Nanobody variants against a Burkholderiales response regulator receiver domain

The starting design was a 113-residue nanobody modelled against a response regulator receiver domain protein from Burkholderiales. All structures and binding outcomes here were computer predictions, and none came from an experiment.

Target sequence: MDHTTTSDIAKSGATPLRIFLVEDSAAVRNLMIDTLSEIPGVVFAGFAEGEGDALKKIDAEPFDVLILDIELKEGNGMSLLRTLAEAHKPLNSLKIIFSNNVSNAFRNAGAKYGVRFFFDKSSEFTQLRDLLAALGTGLPDH

Starting design: DVQLVESGGGLVQPGGSLRLSCAASESIFRSHSLAWYRQGPGEQRELVAVILLSGGTIYADSVKGRFTISRDNAKNMVYLLMSNLRPEDTAVYYCNRGLKPPWGQGTQVTVSS

Predicted complex (target, then binder):
């Protein structure tokens, strides 16, 4: 039978779930984009490699989900969340931390800025993927 | 049009329990993962729990271990069993198939002594 196409998504009336990704590792970023873009109804609105890069790009296109690594070579993911909260009205997006070593201190600090889902990169990618699939489409799954 | 109807809210004491219900049309129930959301006073609506078509469940950190999402295929119902309720769980609770409108009227849960 037919594969899901862009035309099928548009005809369902569903707007795709748009993701903005903040991840400084090109290998991790490319793997995430490649893998998560296979989910029906999920598209990437953009990505950034660090805190400053994200601040320049994050208002370029609307998005529904922010996926963010805390540990960035340039800046810090928690600092980014704080800056967004202080400089603008908070983004009306689902905020997800996807990071190595998500400690209780990071969970508590992230929760202050509206982060409700925390996934460990080493063990919880499948949970992240399944969450996005559940949110991403009205289209039938096989 | 998406037709999802929430019920089961009420006033409950801290530490208490409550079960919310989401009635869905058969077509929505069979074809979509469903989720519960909540919106407290002055807050943005936030995702609380998801039940996948596969039966898998995913919970927000704040409710893990206290809330259980489940489904009843015979009745086309999704439930949220809330235990050990806290005042911060006070919110209007919504059931939906994704992050976007339309939203129902929701069901009010108030946790107060």
């Amino acid at each position: 039978m037919d594969h899901t196409t862009t035309s099928d998504i548009a005809k369902s009336g569903a707007t795709p779930l748009r993701i903005f990704l903040v991840e400084d590792s090109a290998a991790v970023r490319n793997l995430m984009i490649d893998t998560l873009s296979e989910i029906p109804g999920v598209v990437f609105a953009g990505f950034a490699e660090g805190e400053g890069d994200a601040l320049k790009k994050i208002d370029a296109e609307p998005f529904d989900v922010l996926i963010l690594d805390i540990e960035l070579k340039e800046g810090n993911g928690m600092s980014l969340l704080r800056t967004l909260a202080e400089a603008h009205k908070p983004l009306n997006s689902l905020k997800i931390i996807f990071s190595n070593n998500v400690s209780n201190a990071f969970r508590n600090a992230g929760a202050k800025y509206g982060v409700r889902f925390f996934f460990d990169k080493s063990s919880e990618f499948t949970q992240l993927r399944d969450l996005l699939a559940a949110l991403g489409t009205g289209l039938p799954d096989h | 049009d998406v037709q999802l109807v929430e019920s089961g809210g009420g006033l409950v004491q801290p530490g208490g329990s409550l079960r919310l219900s989401c009635a869905a049309s058969e077509s929505i129930f069979r074809s979509h993962s469903l989720a519960w959301y909540r919106q407290g006073p002055g807050e943005q609506r936030e995702l609380v729990a998801v039940i996948l078509l596969s039966g898998g469940t995913i919970y927000a950190d704040s409710v893990k271990g206290r809330f259980t999402i489940s489904r009843d295929n015979a009745k086309n119902m999704v439930y949220l069993l809330m235990s050990n309720l806290r005042p911060e769980d006070t919110a209007v609770y919504y059931c939906n198939r994704g992050l976007k409108p339309p939203w129902g009227q929701g069901t009010q849960v108030t946790v107060s002594s």

Residues were numbered sequentially along each chain, not by an antibody scheme. The nanobody covered a largely hydrophobic patch of the target's strands and helices. Its framework Leu47 and Ala60 and CDR2 Ile58 gathered around target Phe117, while CDR3 Leu99 lay against target Leu17 and Leu135. Salt bridges flanked this patch, joining binder Glu46, Asp61 and Lys100 to target Arg116, Arg107 and Asp64, respectively. CDR1 sat beside target Ala134 and Gly138. Each variant was made from the working design, meaning the best one up to that point.

1. Binder histidine 32 went to leucine, leucine 52 to tyrosine and glycine 98 to leucine. The predicted effect was strongly negative. His32 had hydrogen-bonded to the backbone of target Gly138, Leu52 had rested on target Asp130, and Gly98 had grazed target Leu135. The variant could not be placed reliably on the target, so its contacts were unknown and no single replacement could be blamed.

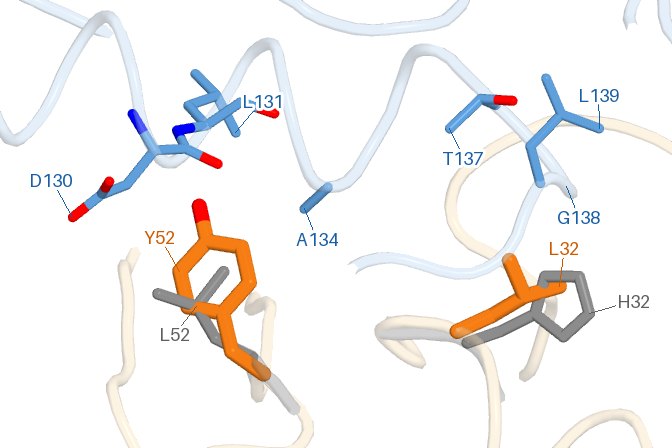
Leucine 52 to tyrosine and histidine 32 to leucine, overlaid on the earlier pose near target Asp130 and Gly138, with old side chains gray, new ones orange and target residues blue. Throughout, dashed lines are the polar contacts of just the one model drawn; the text counts only contacts that most of the models share.

2. Glycine 98 to isoleucine, alone in the binder's CDR3, sent computed binding sharply down. Gly98 had made only a glancing contact with target Leu135, yet no dependable pose remained without it. A branched side chain may have lacked room there, or the loop may have needed a backbone shape that glycine adopts easily.

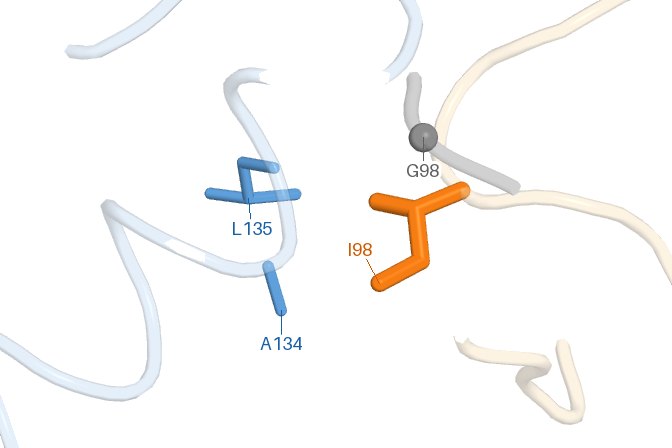
Glycine 98 to isoleucine, beside target Ala134 and Leu135.

3. Changing binder serine 33 to glutamine, valine 50 to alanine and leucine 52 to arginine was computed to be highly unfavorable. Ser33 had sat against target Ala134, Val50 had brushed target Leu131 and Ala134, and Leu52 had met target Asp130. Arginine could in principle pair with that aspartate, but the modelled complex was too uncertain to show any such bridge.

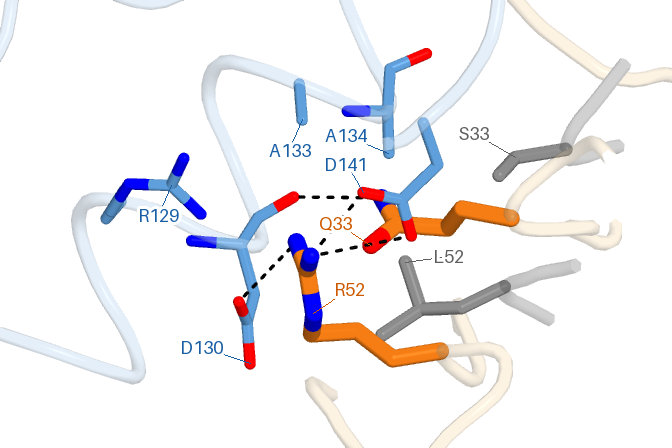
Leucine 52 to arginine and serine 33 to glutamine, near target Asp130, Ala133 and Ala134.

4. Binder valine 50 to threonine was expected to hurt badly. Val50, in CDR2, had only lightly touched target Leu131 and Ala134, but the variant found no convincing position on the target. Threonine has nearly the shape of valine, so the likely cost was a hydroxyl group placed in nonpolar surroundings.

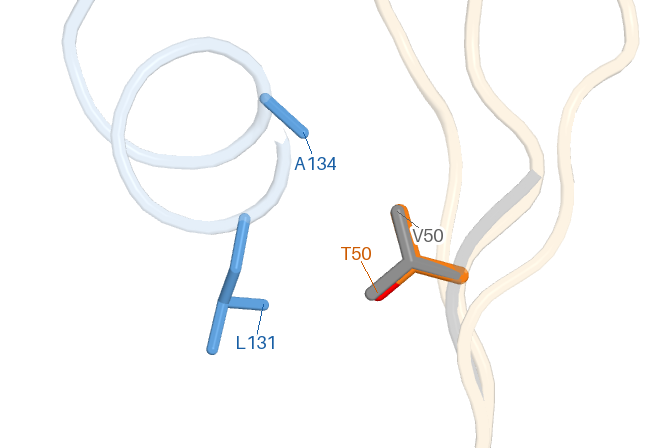
Valine 50 to threonine, superimposed on the earlier pose beside target Leu131 and Ala134.

5. Leucine 99 to glutamine in the binder's CDR3 was predicted to be very harmful. Leu99 had nestled against target Leu17 and Leu135, and with glutamine the pose became unreliable. A polar amide was probably a poor substitute for hydrocarbon against those leucines.

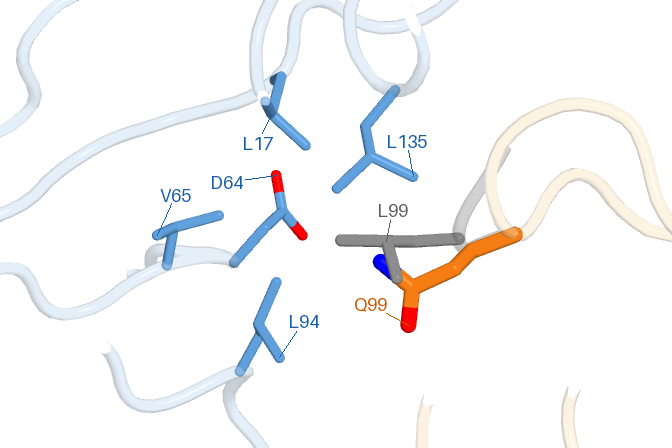
Leucine 99 to glutamine, overlaid on the earlier pose among target Leu17, Asp64, Leu94 and Leu135.

6. With binder isoleucine 58 to arginine and glycine 98 to aspartate, computed binding went far down. Ile58 had covered target Phe117, Asp130 and Leu131, and Gly98 had lain at the edge of target Leu135. No trustworthy pose emerged. Both replacements brought charge toward mostly hydrophobic surface, and either could have been responsible.

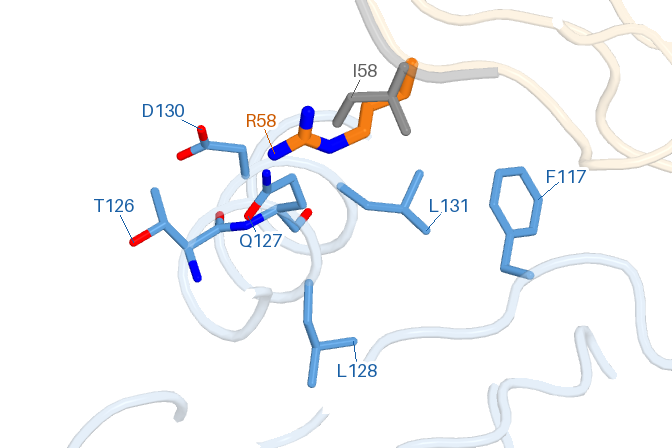
Isoleucine 58 to arginine, set on the earlier pose near target Phe117, Asp130 and Leu131.

7. Binder serine 33 went to asparagine, tyrosine 59 to threonine and lysine 100 to arginine. The predicted effect was negative, and the starting design remained the working design. Asn33 still touched target Ala134, and Thr59, like the tyrosine, only skimmed target Phe117. Arg100 kept the salt bridge to target Asp64 and the hydrogen bond to the backbone of target Pro16, but lost the one to target Thr15. Binder Leu52 gained contact with target Ala134. The lost hydrogen bond may have mattered, although the replacements were not tested separately.

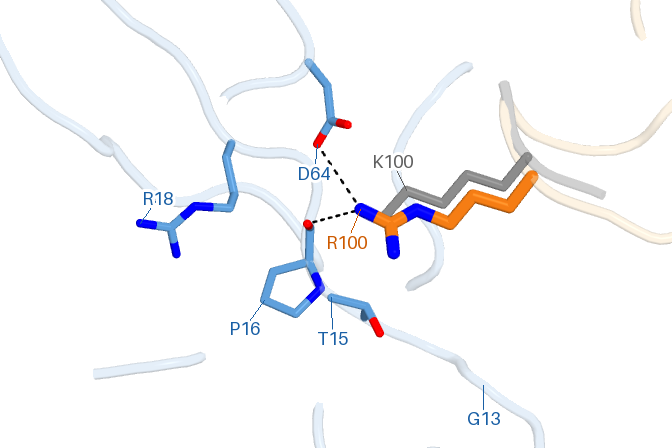
Lysine 100 to arginine, with target Thr15, Pro16 and Asp64.

8. Histidine 32 to tyrosine in the binder's CDR1 was predicted to be helpful, and this variant became the working design. His32 had touched target Gly138 and hydrogen-bonded to its backbone, whereas Tyr32 leaned on target Thr137. The larger ring may have fitted this target loop well enough to outweigh the lost bond.

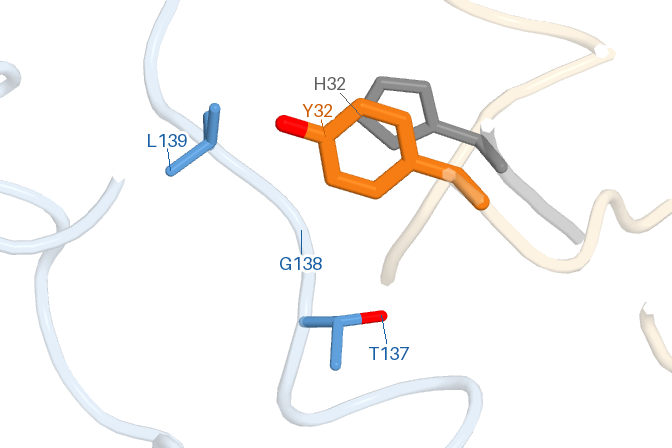
Histidine 32 to tyrosine, beside target Thr137, Gly138 and Leu139.

9. Binder isoleucine 58 to valine, together with glycine 98 to isoleucine, was computed to be strongly unfavorable. In the working design, Ile58 had reached target Phe117, Phe119, Asp130 and Leu131, and Gly98 had just reached target Leu135. The variant had no reliable placement. Valine may have filled the site less well, but isoleucine at 98 had been very damaging alone in variant 2 and could have explained the whole loss.

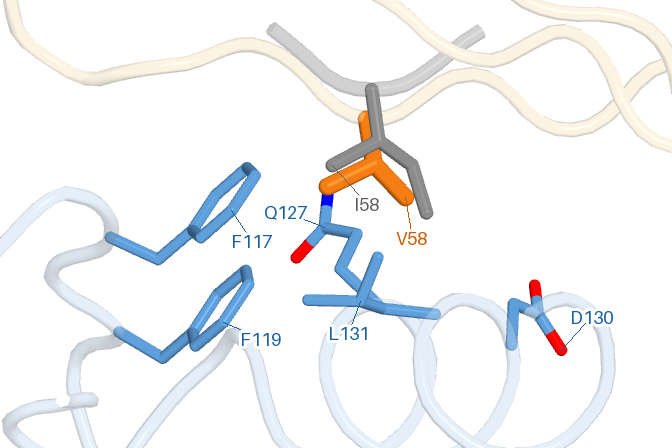
Isoleucine 58 to valine, among target Phe117, Phe119, Asp130 and Leu131.

10. Binder leucine 99 to arginine had a large negative predicted effect. The leucine that had rested on target Leu17 and Leu135 was gone, and no credible pose showed where the arginine went. With the rest of the design unchanged, including neighboring Lys100, this hydrophobic spot apparently accommodated a charged group poorly.

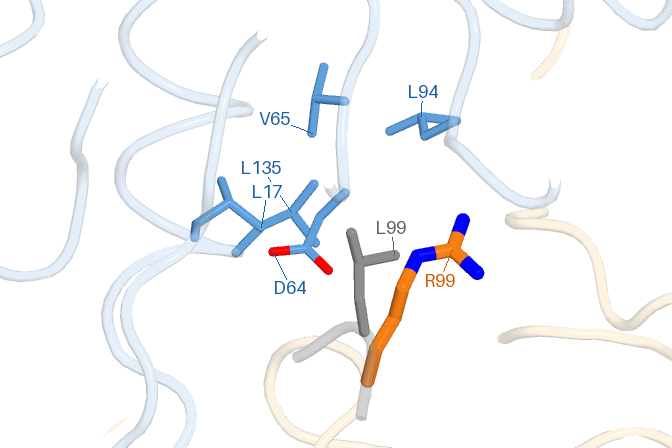
Leucine 99 to arginine, overlaid on the earlier pose near target Leu17, Asp64 and Leu135.

11. Binder isoleucine 58 to phenylalanine, glycine 98 to alanine and proline 102 to glutamate were together expected to hurt severely. Ile58 had fitted against target Phe117, Phe119, Asp130 and Leu131. Gly98 had made marginal contact with target Leu135, as had Pro102 with target Leu139 and Pro140. The new complex was too uncertain to interpret, leaving crowding by the ring and a reshaped CDR3 both plausible.

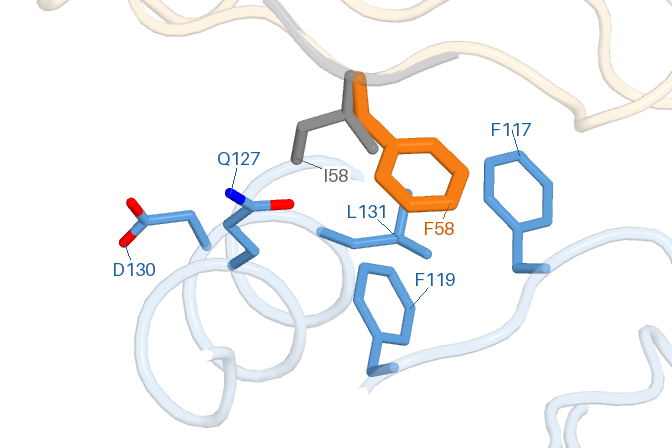
Isoleucine 58 to phenylalanine, superimposed on the earlier pose by target Phe117, Phe119 and Leu131.

12. Binder leucine 53 went to lysine, leucine 99 to arginine and lysine 100 to arginine. Computed binding went up, and all three replacements entered the working design. Leu53 had lacked a steady partner, whereas Lys53 formed a salt bridge with target Asp141. Arg99 stayed against target Leu17 and hydrogen-bonded to the backbones of target Thr15, Pro16 and Leu135. Arg100 gave up the lysine's bonds to target Pro16 and Asp64, instead touching target Ala14 and Gly138 and bonding to the backbones of target Thr137 and Gly138. Since Arg99 alone had fared badly in variant 10, one or both accompanying replacements made the difference. Possibly the shift at position 100 freed the target backbone to satisfy the polar end of Arg99.

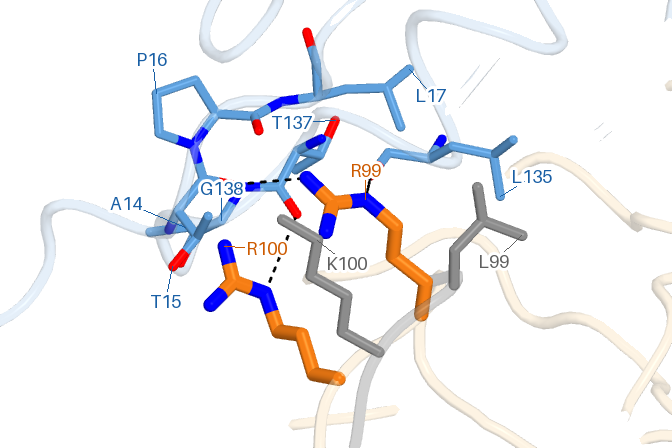
Leucine 99 to arginine and lysine 100 to arginine, with target Thr15, Pro16, Leu17, Leu135 and Gly138.

13. Binder arginine 99 to asparagine with arginine 100 to tyrosine was predicted to be very harmful. The nanobody moved to a different pose. Asn99 lost the arginine's contacts with target Thr15, Pro16, Leu17 and Leu135, bonding instead to the backbones of target Ala133, Gly136 and Thr137. Tyr100 lay on target Pro40 rather than Ala14 and Gly138. The long arginines had probably helped anchor CDR3 in a way that this pair could not.

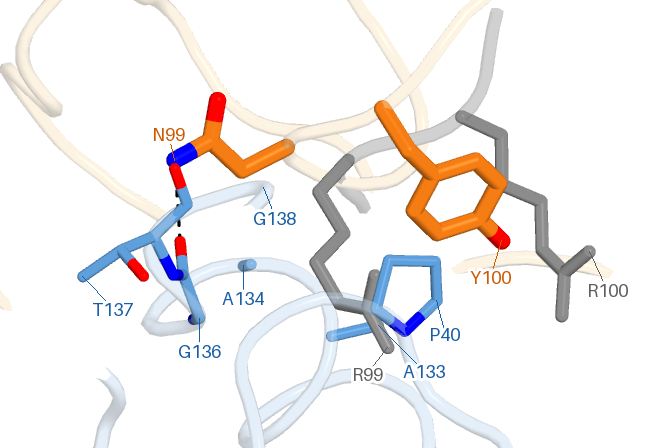
Arginine 99 to asparagine and arginine 100 to tyrosine, with the earlier binder overlaid on the variant's pose near target Pro40, Ala133, Gly136 and Thr137.

14. Serine 33 to aspartate in the binder's CDR1 drove computed binding steeply down. Asp33 touched target Ala134, as the serine had. Elsewhere, target Arg116 gained hydrogen bonds with binder Leu47 and Ser62 but came close to the like charge of binder Arg38. These contacts did not clearly explain so large a loss. Partly burying a carboxylate against alanine may have been costly.

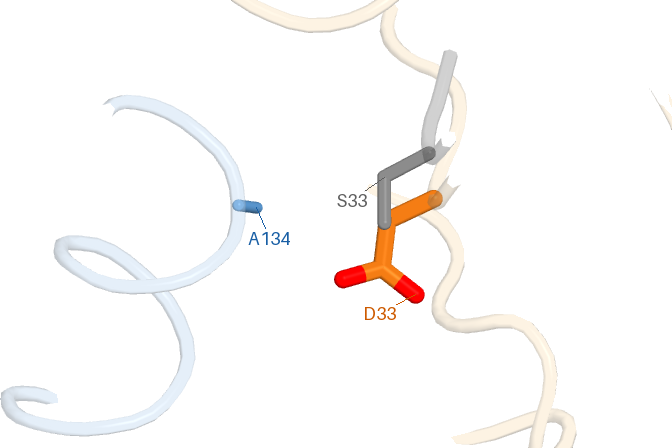
Serine 33 to aspartate, next to target Ala134.

15. Binder tyrosine 59 to isoleucine with arginine 99 to tryptophan was computed to be favorable, and both replacements were kept. Position 59 still only brushed target Phe117. Trp99 gave up the arginine's bonds to target Thr15 and Pro16 but spread across target Leu17, Asp64, Leu94 and Leu135. It also hydrogen-bonded to Asp64 and made a backbone-to-backbone bond with Leu135. Binder Arg100 now touched target Thr15, bonded to the backbone of target Pro16 and formed a salt bridge with target Asp64. Tryptophan's broad ring and NH group seemed well suited to a leucine patch edged by an acid, although its contribution was not separated from that of Ile59.

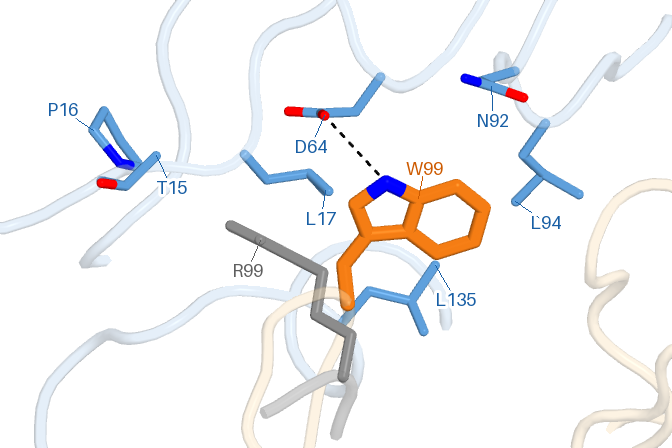
Arginine 99 to tryptophan, among target Leu17, Asp64, Leu94 and Leu135.

Variant 15 was the best design overall, with a confidently modelled interface and far better predicted binding than the start. Its net replacements were histidine 32 to tyrosine, leucine 53 to lysine, tyrosine 59 to isoleucine, leucine 99 to tryptophan and lysine 100 to arginine.

Final design: DVQLVESGGGLVQPGGSLRLSCAASESIFRSYSLAWYRQGPGEQRELVAVILKSGGTIIADSVKGRFTISRDNAKNMVYLLMSNLRPEDTAVYYCNRGWRPPWGQGTQVTVSS

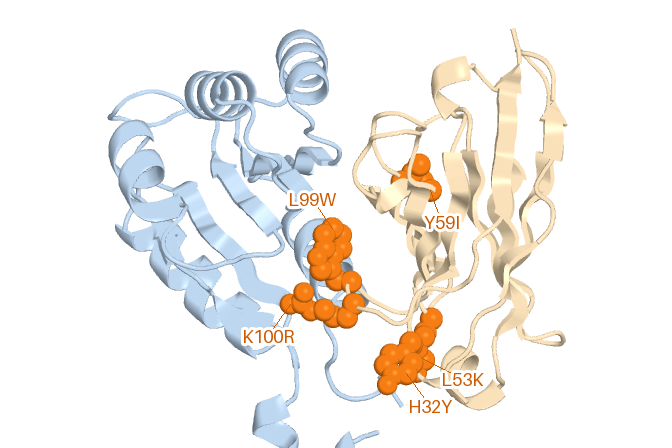
The whole final complex, with the target pale blue, the binder pale orange and the side chains that differ from the start as orange spheres.

The predictions favored a binder that covered the target's hydrophobic surface and met its charges at the rim. Binder Leu47, Ile58 and Ala60 supplied nonpolar side chains around target Phe117, and a large aromatic residue at 99 covered target Leu17, Leu94 and Leu135. A long, positive side chain at 100 suited target Asp64 and the backbone of target Thr15 and Pro16. Acidic binder residues at 46 and 61 paired with target Arg116 and Arg107, though they, like 47 and 60, were never varied. Binder Tyr32 was predicted to help when introduced, and Lys53 arrived in a favorable combination, but neither kept a steady contact in the final model.

The predictions disfavored a polar replacement for binder Val50, a negative charge at 33 and bulk at 98, where every variant lacking glycine fared badly. Replacements of Ile58 also fared badly, but always alongside a change at 98. At 99, glutamine was unfavorable, and arginine was accepted only with accompanying replacements, in a model where the target's backbone offered it hydrogen bonds.